Reading a binder interface, one mutation at a time: a minibinder against a VOC domain-containing protein

The target is a VOC domain-containing protein from Fundidesulfovibrio, and the binder is a single chain of 80 residues. The site poses a mixed chemical problem. Its strands present a greasy patch of methionine, valine and aromatic side chains, but arginines and glutamates stand around and between them. A binder has to cover the grease with grease of its own, meet each charge with a suitable partner, and avoid burying a polar group that has nothing to pair with. The structures and outcomes below are all computed: treat them as plausible guesses from a structure prediction model, not as measurements.

Target sequence: MSAVSLTPNLMVENVHRAAAFWCGLLGFTFRMGVDSARGFHQALDPGADLVYAQFVSGSCEVMVQRRDSLGGELPLLAGRPTGGAFTLYLQVDDLEALHARLKDAVTTVKGPETAFYGMREWYVTDPDGTVVCLAQPAGA

Starting binder sequence: SPVEYYIAHVRPSSVSAEEARRRLQEKARRTGLFEVEADPDDPNVVVVILFLFGMGHLMRFLEEEGISFSEIELELRVRN

Here is the predicted structure of the unmutated complex.
Amino acid sequence: MSAVSLTPNLMVENVHRAAAFWCGLLGFTFRMGVDSARGFHQALDPGADLVYAQFVSGSCEVMVQRRDSLGGELPLLAGRPTGGAFTLYLQVDDLEALHARLKDAVTTVKGPETAFYGMREWYVTDPDGTVVCLAQPAGA
Amino acid sequence: SPVEYYIAHVRPSSVSAEEARRRLQEKARRTGLFEVEADPDDPNVVVVILFLFGMGHLMRFLEEEGISFSEIELELRVRN
Repeated sequence: MSAVSLTPNLMVENVHRAAAFWCGLLGFTFRMGVDSARGFHQALDPGADLVYAQFVSGSCEVMVQRRDSLGGELPLLAGRPTGGAFTLYLQVDDLEALHARLKDAVTTVKGPETAFYGMREWYVTDPDGTVVCLAQPAGA
Repeated sequence: SPVEYYIAHVRPSSVSAEEARRRLQEKARRTGLFEVEADPDDPNVVVVILFLFGMGHLMRFLEEEGISFSEIELELRVRN
């Protein structure tokens, strides 16, 4: 059997704060969310107490789930710190424009710099500590 | 430990519930992301059993299959 797809589901403390990063800053589109009263949302409602949301950009999908909801489904995760010990490698179509727009709005971990393998890379954190590497081939 | 999961009651509006269930069952078979059943009490509802992260996948599949819906109602359940 071969893999069919892979979609991260990130544990977060606050879904709206995650949406501010993924949608507001990175330009992902809010596809849907679920609130604490099991309400289904197809638009981002600032008044909703969201426990889950999905963000999309082209073929890329990211899901976020609030600790209490995710920990209820997967108790092993309930006590773990958010952010994890991984990075998300996200290729973008214009890294320099993105950096110019966002450099003062996000926390930089590393870069922008050109890796020895020819990728321009900028490591940032989201509000819950997830490390995202925004990347593009150098000279593109 | 007790485990929470969800039951989504999907009311399709662009195709029959039977047709929607058949298409979703094919997606469920290929991916294993959720289970799909008929609602024994309402022939117009498709029952989807999932963890909450499966909702994002369900929404994508509905879009890919061109299936619109009038409502989705969620129930939270606990399995010991």

In the starting design, helix 2 of the binder lies over the greasy patch. Binder Leu52 packs against target Val34 and Tyr52, while binder Met55 and Met59 cover target Met32 and Phe40. Binder strand 1 runs beside target Gly72 and Glu73, and binder strand 4 adds Ile72 and Leu74 at the edge of the patch. This design is the first reference, and each candidate is compared with the reference of its moment.

The first candidate carries two mutations, p.Glu4Gln and p.Met55Lys. Binder Glu4, in strand 1, pairs backbone to backbone with target Gly72, and binder Met55, in helix 2, packs on target Met32 and Phe40. The candidate comes out far behind in the prediction, and the reference stays as it is. The model gives no trustworthy placement for either new residue. A likely reason is that Lys55 brings a positive charge to a greasy surface, though the pair alone cannot show which mutation matters.

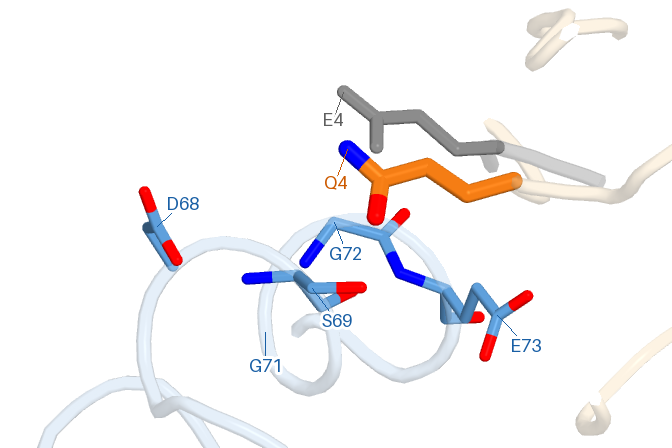
Close-up of p.Glu4Gln laid onto the reference pose, with the old side chain gray, the new one orange, and target residues including Gly72 and Glu73 blue. Only one of the repeated predictions is pictured each time, with dashes for its possible hydrogen bonds; a bond that most other predictions lack is treated as absent in the text.

Next comes p.Arg60Asn, alone. Binder Arg60, in helix 2, forms a salt bridge with target Glu61 but also sits close to target Arg31, which has the same charge. Predicted affinity increases, and Asn60 is carried forward in a new reference. Asn60 hydrogen-bonds to target Arg31, Gln54 and Glu61, and the backbone of neighboring Met59 gains a hydrogen bond to Arg31. Presumably a neutral, polar side chain suits this spot because it can serve both charges without repelling either.

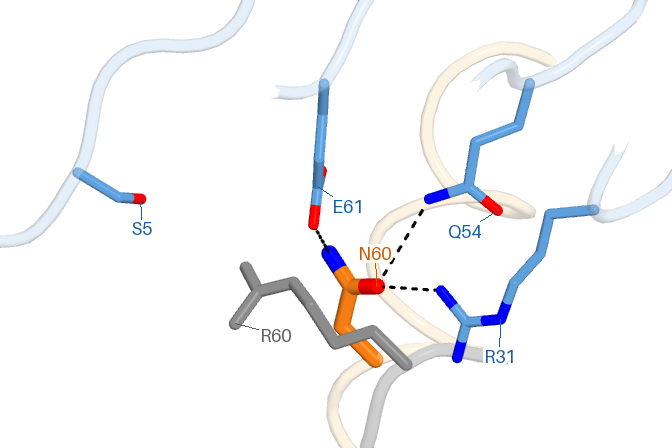
Close-up of p.Arg60Asn with target residues Ser5, Arg31, Gln54 and Glu61.

The next candidate tests p.Glu75Gly. Binder Glu75, in strand 4, is only loosely in contact with target Arg38. The candidate comes out behind in the prediction, so Glu75 is kept. Gly75 remains just as loosely placed near Arg38, but strand 1 suffers: Val3 and Glu4 no longer pack on target Glu73, and Glu4 loses its backbone pairing with Gly72. Removing a negative charge near Arg38 may contribute, but the contacts do not show how the change reaches strand 1.

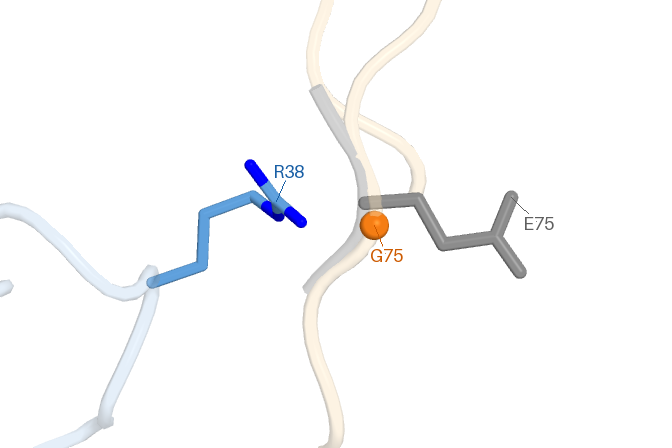
Close-up of p.Glu75Gly with target residue Arg38.

Two mutations follow together, p.Glu4Thr and p.Phe69Tyr. Binder Glu4 pairs with the backbone of target Gly72 and packs on Gly72 and Glu73; binder Phe69, in a loop, packs on target Phe40 and Gln42. Predicted affinity decreases, and neither mutation is kept. Yet Thr4 holds the backbone pairing and adds side-chain hydrogen bonds to the backbone of Gly72 and Glu73, while Tyr69 stays on Phe40 and hydrogen-bonds to Gln42. Elsewhere, binder Phe53 loses a backbone hydrogen bond to target Tyr52, and binder Leu76 comes away from Arg38. Those losses may outweigh the gains, but the contacts do not settle it.

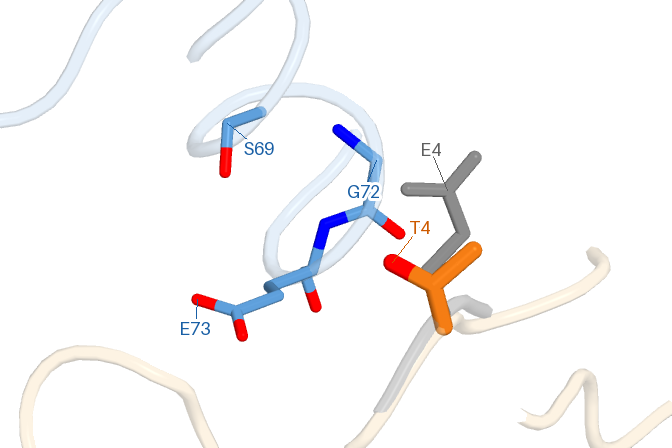
Close-up of p.Glu4Thr with target residues Ser69, Gly72 and Glu73.

The next candidate has one mutation, p.Tyr6Asp. Binder Tyr6, in strand 1, lays its ring against target Glu73. The candidate falls far behind in the prediction, and Tyr6 stays. The model cannot place Asp6 with confidence. A plausible reason is charge: an aspartate here exchanges an aromatic contact for a negative group near a negative target residue.

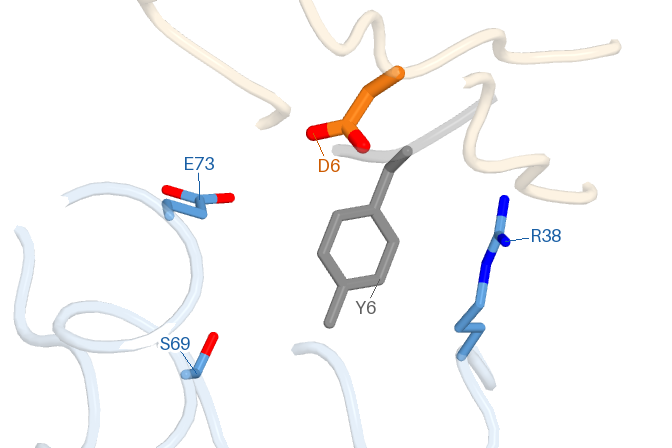
Close-up of p.Tyr6Asp with target residues Arg38, Ser69 and Glu73.

The same mutation, p.Tyr6Asp, now appears with p.Phe51Tyr and p.Phe53Arg. In the reference, binder Tyr6 and Phe51 both pack on target Glu73, while Phe53, at the start of helix 2, packs on target Asn9 and makes a backbone hydrogen bond to Tyr52. This candidate comes out ahead in the prediction, and all three mutations enter the reference. Asp6 forms a salt bridge with target Arg38, although it remains close to Glu73. Tyr51 still packs on Glu73, and Arg53 forms a salt bridge with Glu73 and packs on target Leu74. Arg53 may offset the negative charge that Asp6 brings near Glu73, but the three arrive together and none can claim the gain alone.

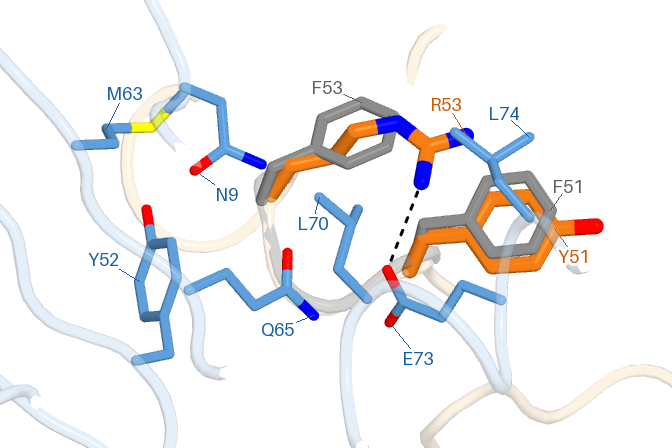
Close-up of p.Phe53Arg and p.Phe51Tyr with target residues including Asn9, Tyr52, Glu73 and Leu74.

Next, p.Pro2Lys is paired with p.Tyr51Leu. Binder Pro2 sits at the fringe of the interface near target Gly72 and Pro75, and Tyr51 packs on target Glu73. The pair comes out behind in the prediction, so the reference keeps Pro2 and Tyr51. Lys2 is no better engaged than Pro2, Leu51 still packs on Glu73, and binder Val3 even gains contact with Pro75. Nothing in these contacts explains the drop.

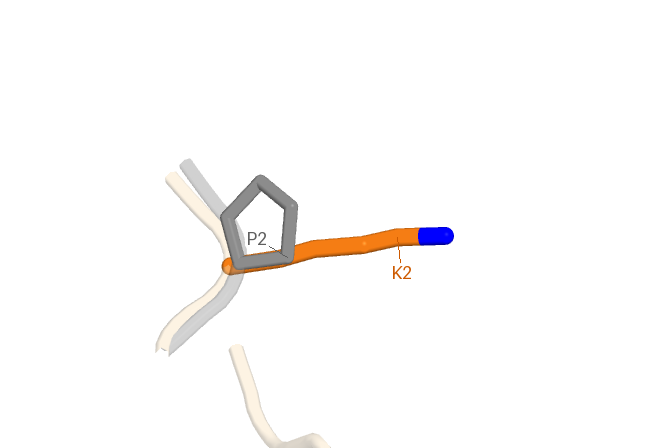
Close-up of p.Pro2Lys, with no target residue near enough to be drawn.

Now p.Glu4Gln returns by itself, in the newer reference. Binder Glu4 still pairs through its backbone with target Gly72 and packs on it. Predicted affinity is essentially unchanged, and Glu4 is retained. Gln4 keeps both contacts, which suggests that the charge at this position matters little and the strand's backbone does most of the work. It also shifts suspicion for the first candidate's poor showing toward Lys55, with the caution that the two references differ.

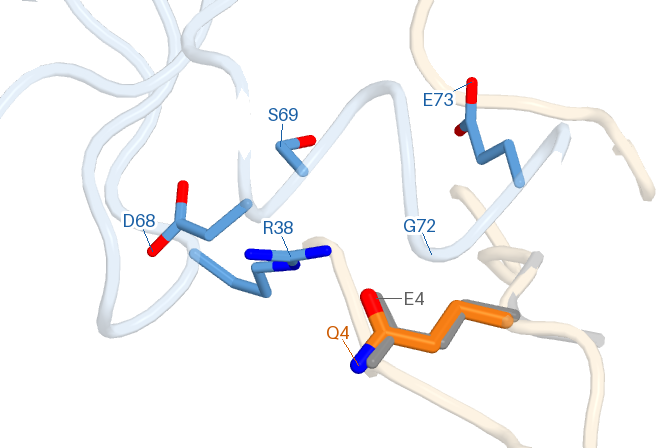
Close-up of p.Glu4Gln with target residues including Arg38, Gly72 and Glu73.

The next candidate changes helix 2 twice, with p.Leu52His and p.Gly56Gln. Binder Leu52 packs on target Val34 and Tyr52 and makes a backbone hydrogen bond to Glu73; Gly56 makes a backbone hydrogen bond to Tyr52. The candidate drops far behind in the prediction, and both original residues stay. Neither replacement has a reliable placement. His52 is more polar than the greasy contact it replaces, and Gln56 adds bulk where there was no side chain; either could be responsible.

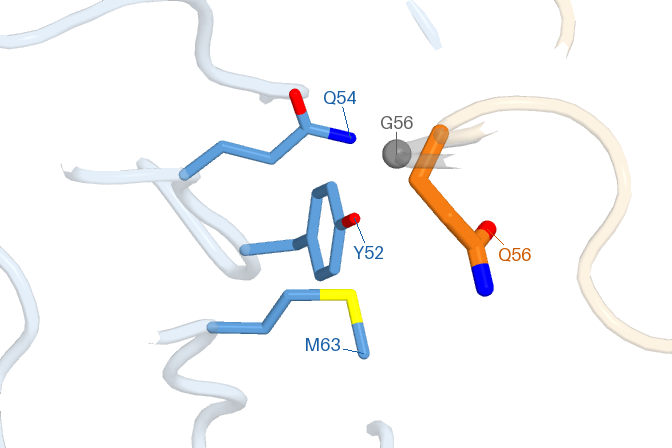
Close-up of p.Gly56Gln with target residues Tyr52, Gln54 and Met63.

The same two positions change again in a candidate with p.Leu52Glu, p.Gly56Ser and p.Phe69Tyr. Binder Leu52 and Gly56 have the roles just described, and Phe69 packs on target Phe40 and Gln42. Predicted affinity decreases sharply, and the reference does not move. The model finds no dependable position for any of the three new residues. Glu52 would set a negative charge against a greasy surface and near target Glu73, which probably hurts, although the other two mutations may share the blame.

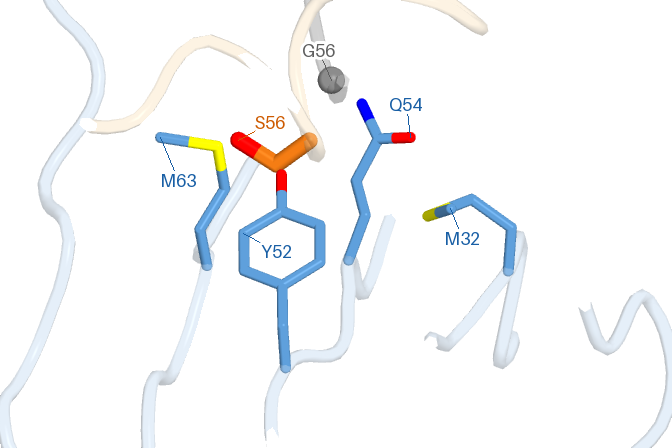
Close-up of p.Gly56Ser laid onto the reference pose, with target residues Met32, Tyr52, Gln54 and Met63.

Next come p.Ser13Ala and p.His57Gln. Binder Ser13, in a loop, has no steady contact with the target, and His57, in helix 2, only grazes target Thr7. The candidate comes out ahead in the prediction, and Ala13 and Gln57 join the reference. Gln57 lies loosely near target Ser5, Thr7 and Glu61. Elsewhere, Arg53 adds a backbone hydrogen bond to target Glu73, while binder Leu74 gives up its contact with Val34. The Arg53 bond may help, but the contacts do not say which mutation brings the gain.

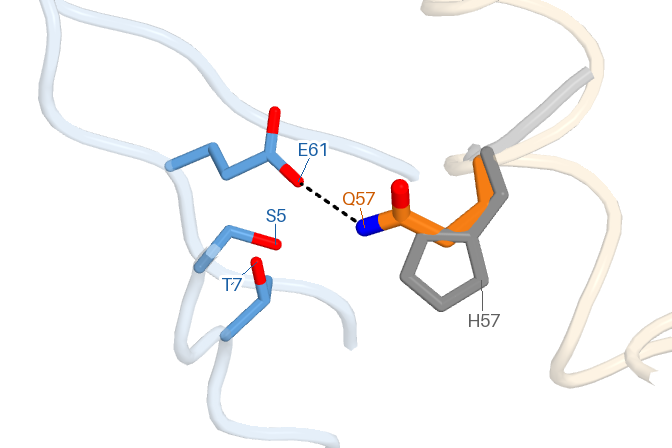
Close-up of p.His57Gln with target residues Ser5, Thr7 and Glu61.

Another candidate combines p.Pro2Ser, p.Leu52Lys and p.Gln57Ala. Binder Pro2 and Gln57 touch the target only lightly, whereas Leu52 packs on target Val34 and Tyr52. The candidate lands far behind in the prediction, and all three mutations are dropped. None of the new residues is placed with confidence. The likeliest problem is Lys52, a charged side chain in a greasy contact, but the mutations are not tested separately.

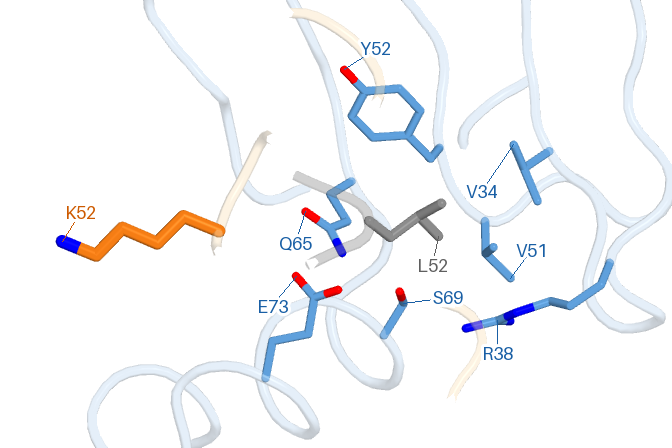
Close-up of p.Leu52Lys laid onto the reference pose, with target residues including Val34, Tyr52 and Glu73.

The next mutation, p.Glu73Gln, is in strand 4 of the binder. This binder Glu73, not to be confused with the target's Glu73, has no steady contact with the target. The prediction puts the candidate level with the reference, which stays unchanged. Gln73 makes no steady contact either, so a neutral result is unsurprising.

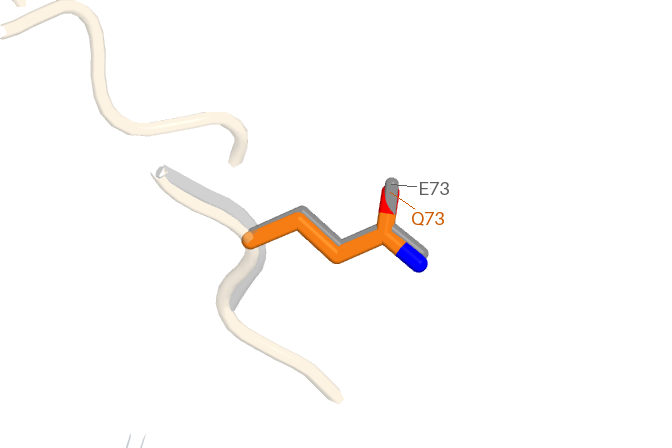
Close-up of p.Glu73Gln on the binder, with no target residue near enough to be drawn.

Two more positions away from the interface change in p.Lys27Phe and p.Glu64Arg. Binder Lys27, in helix 1, and Glu64, in helix 2, have no steady target contacts. The candidate comes out about even in the prediction, and neither mutation is adopted. The new residues do not reach the target. Binder Leu74 regains contact with target Val34, while Arg53 loses its backbone hydrogen bond to target Glu73; one small gain and one small loss may roughly cancel.

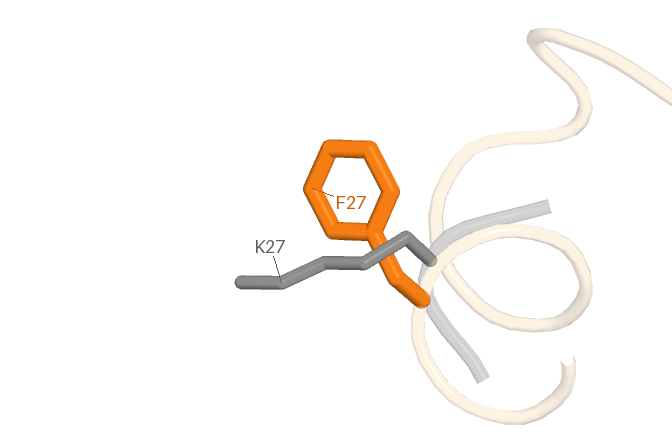
Close-up of p.Lys27Phe, with no target residue near enough to be drawn.

The next candidate pairs p.Arg30Ser with p.Val47Ala. Binder Arg30, in helix 1, and Val47, in strand 3, also lack steady contact with the target. Predicted affinity decreases sharply, so both residues are kept. The replacements touch nothing on the target, but Val3 no longer packs on target Glu73 and Arg53 loses its backbone bond there, while Leu74 regains Val34. These shifts seem too small to explain the size of the drop; an effect on the binder's own fold is possible but not shown.

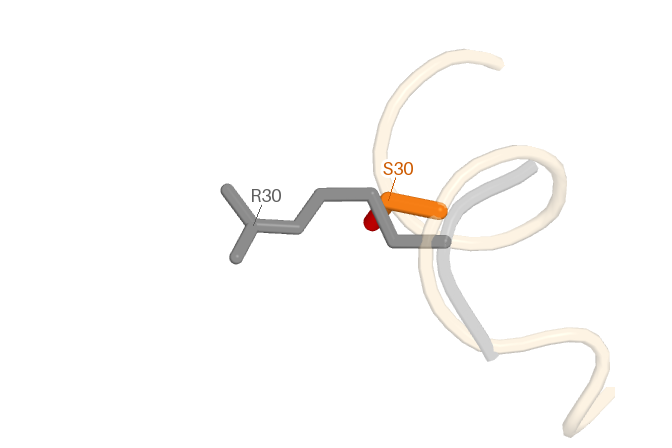
Close-up of p.Arg30Ser, with the earlier binder laid onto the new pose and no target residue near enough to be drawn.

Three mutations come next: p.Pro2Phe, p.Asp6Ser and p.Met59Leu. Binder Pro2 is at the fringe, Asp6 forms a salt bridge with target Arg38, and Met59 packs on target Met32 and Phe40 while its backbone hydrogen-bonds to Arg31. The candidate finishes far behind in the prediction, and the reference holds. None of the three new residues has a convincing placement. Ser6 has no charge with which to keep the salt bridge to Arg38, a likely part of the loss, but the share of each mutation is unknown.

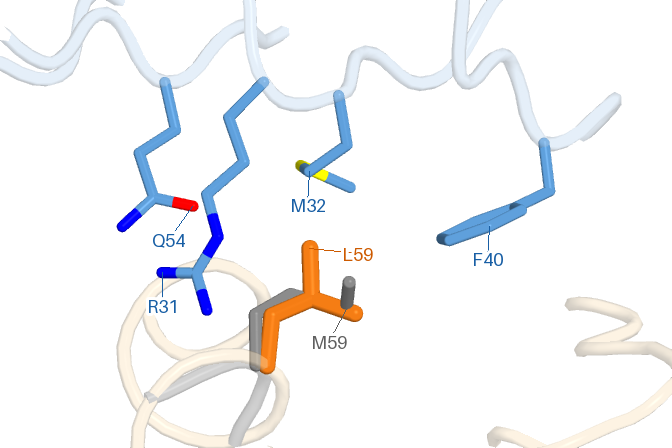
Close-up of p.Met59Leu laid onto the reference pose, with target residues Arg31, Met32, Phe40 and Gln54.

The following candidate carries p.Asp6His, p.Gln57Glu and p.Glu75Lys. Binder Asp6 forms a salt bridge with target Arg38, Gln57 lies loosely near target Ser5, Thr7 and Glu61, and Glu75 sits loosely by Arg38. Predicted affinity again falls by a large margin, and nothing is carried forward. The new side chains cannot be placed reliably. The common thread is probably charge: Lys75 would bring a positive group near Arg38, and Glu57 a negative one near Glu61.

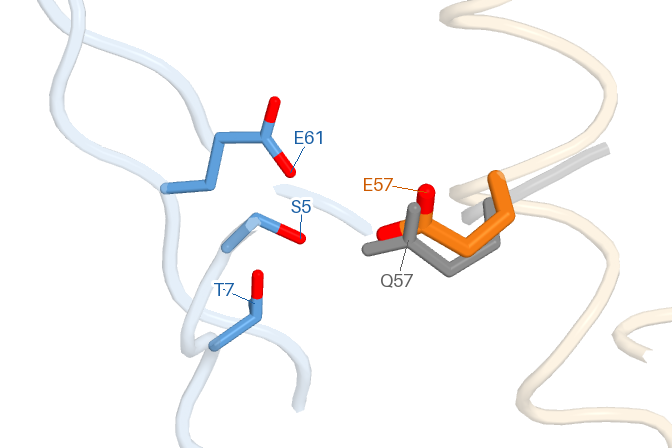
Close-up of p.Gln57Glu with target residues Ser5, Thr7 and Glu61.

Now p.Glu64Arg is tried without its earlier companion. Binder Glu64 has no steady contact with the target. The candidate comes out far behind in the prediction, and Glu64 remains. Arg64 does not reach the target either, but Arg53 loses its backbone bond to target Glu73 and Met59 no longer packs on target Met32. The weaker Met59 contact may matter, yet it is unclear why the same mutation breaks even beside Phe27.

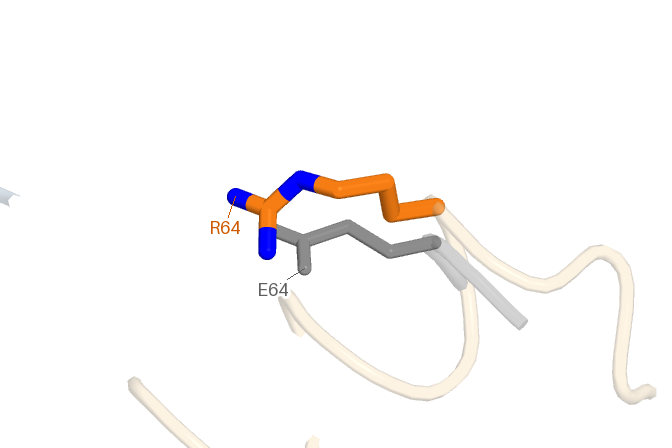
Close-up of p.Glu64Arg, with no target residue near enough to be drawn.

Another candidate joins p.Glu63Asp to p.Leu76Ile. Binder Glu63, in helix 2, forms a salt bridge with target Arg31, and Leu76, in strand 4, packs on target Arg38. The pair comes out far behind in the prediction, and both original residues stay. Neither new residue settles into a trustworthy position. Asp63 keeps the charge but is shorter, so it may not reach Arg31 as well; how much Ile76 contributes remains open.

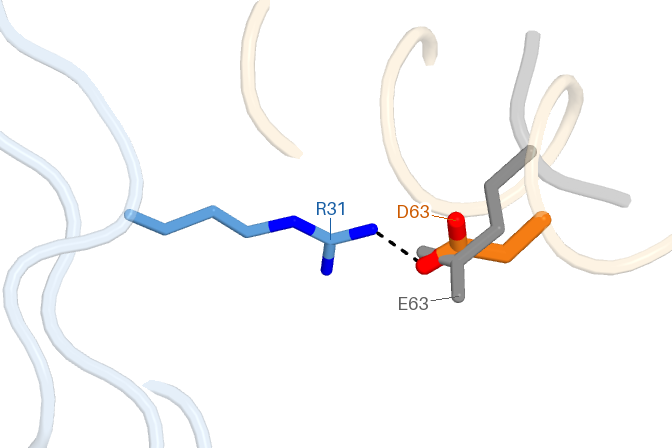
Close-up of p.Glu63Asp with target residue Arg31.

The last reference is therefore the overall best, and it is predicted to be far better than the starting design. It carries p.Arg60Asn, then p.Tyr6Asp, p.Phe51Tyr and p.Phe53Arg, then p.Ser13Ala and p.His57Gln.

Best binder sequence: SPVEYDIAHVRPASVSAEEARRRLQEKARRTGLFEVEADPDDPNVVVVILYLRGMGQLMNFLEEEGISFSEIELELRVRN

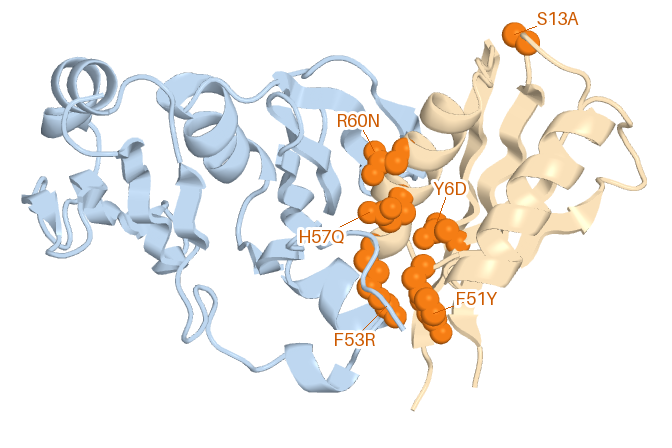
The whole complex, with the target pale blue, the binder pale orange, and the side chains that differ from the starting design shown as orange spheres.

What does this target want from a binder? The predictions favor a greasy center on helix 2. Binder Leu52, Met55 and Met59 cover target Met32, Val34, Phe40 and Tyr52, and every candidate that alters one of them falls far behind. Histidine, glutamate and lysine all fare badly at position 52, though always with other mutations, and Met59 is likewise never tested alone. Gly56 seems best left without a side chain, but its two replacements always accompany a change at position 52. Phe69 and Ile72 extend the greasy cover over Phe40.

Around that center, the predictions favor matched charges. Position 60 gives the clearest lesson, because it is tested alone: neutral, polar asparagine suits the space between target Arg31 and Glu61 better than arginine. Glu63 appears to need both its charge and its length to hold Arg31. Near Arg38, a negative residue at position 75 looks useful. Asp6 also answers Arg38, but it fails alone and succeeds only beside Tyr51 and Arg53, so a negative residue there probably needs a positive partner for target Glu73.

Along strand 1, position 4 chiefly needs to preserve its backbone pairing with Gly72; glutamate and glutamine do equally well. The things to avoid are charge in the greasy center, positive groups crowding Arg31 or Arg38, and unbalanced negative groups near Glu73. Finally, distance from the target is no guarantee of safety: position 73 on the binder tolerates change, but mutations at 30 and 47 together, or at 64 alone, are predicted to be costly for reasons the contacts do not reveal.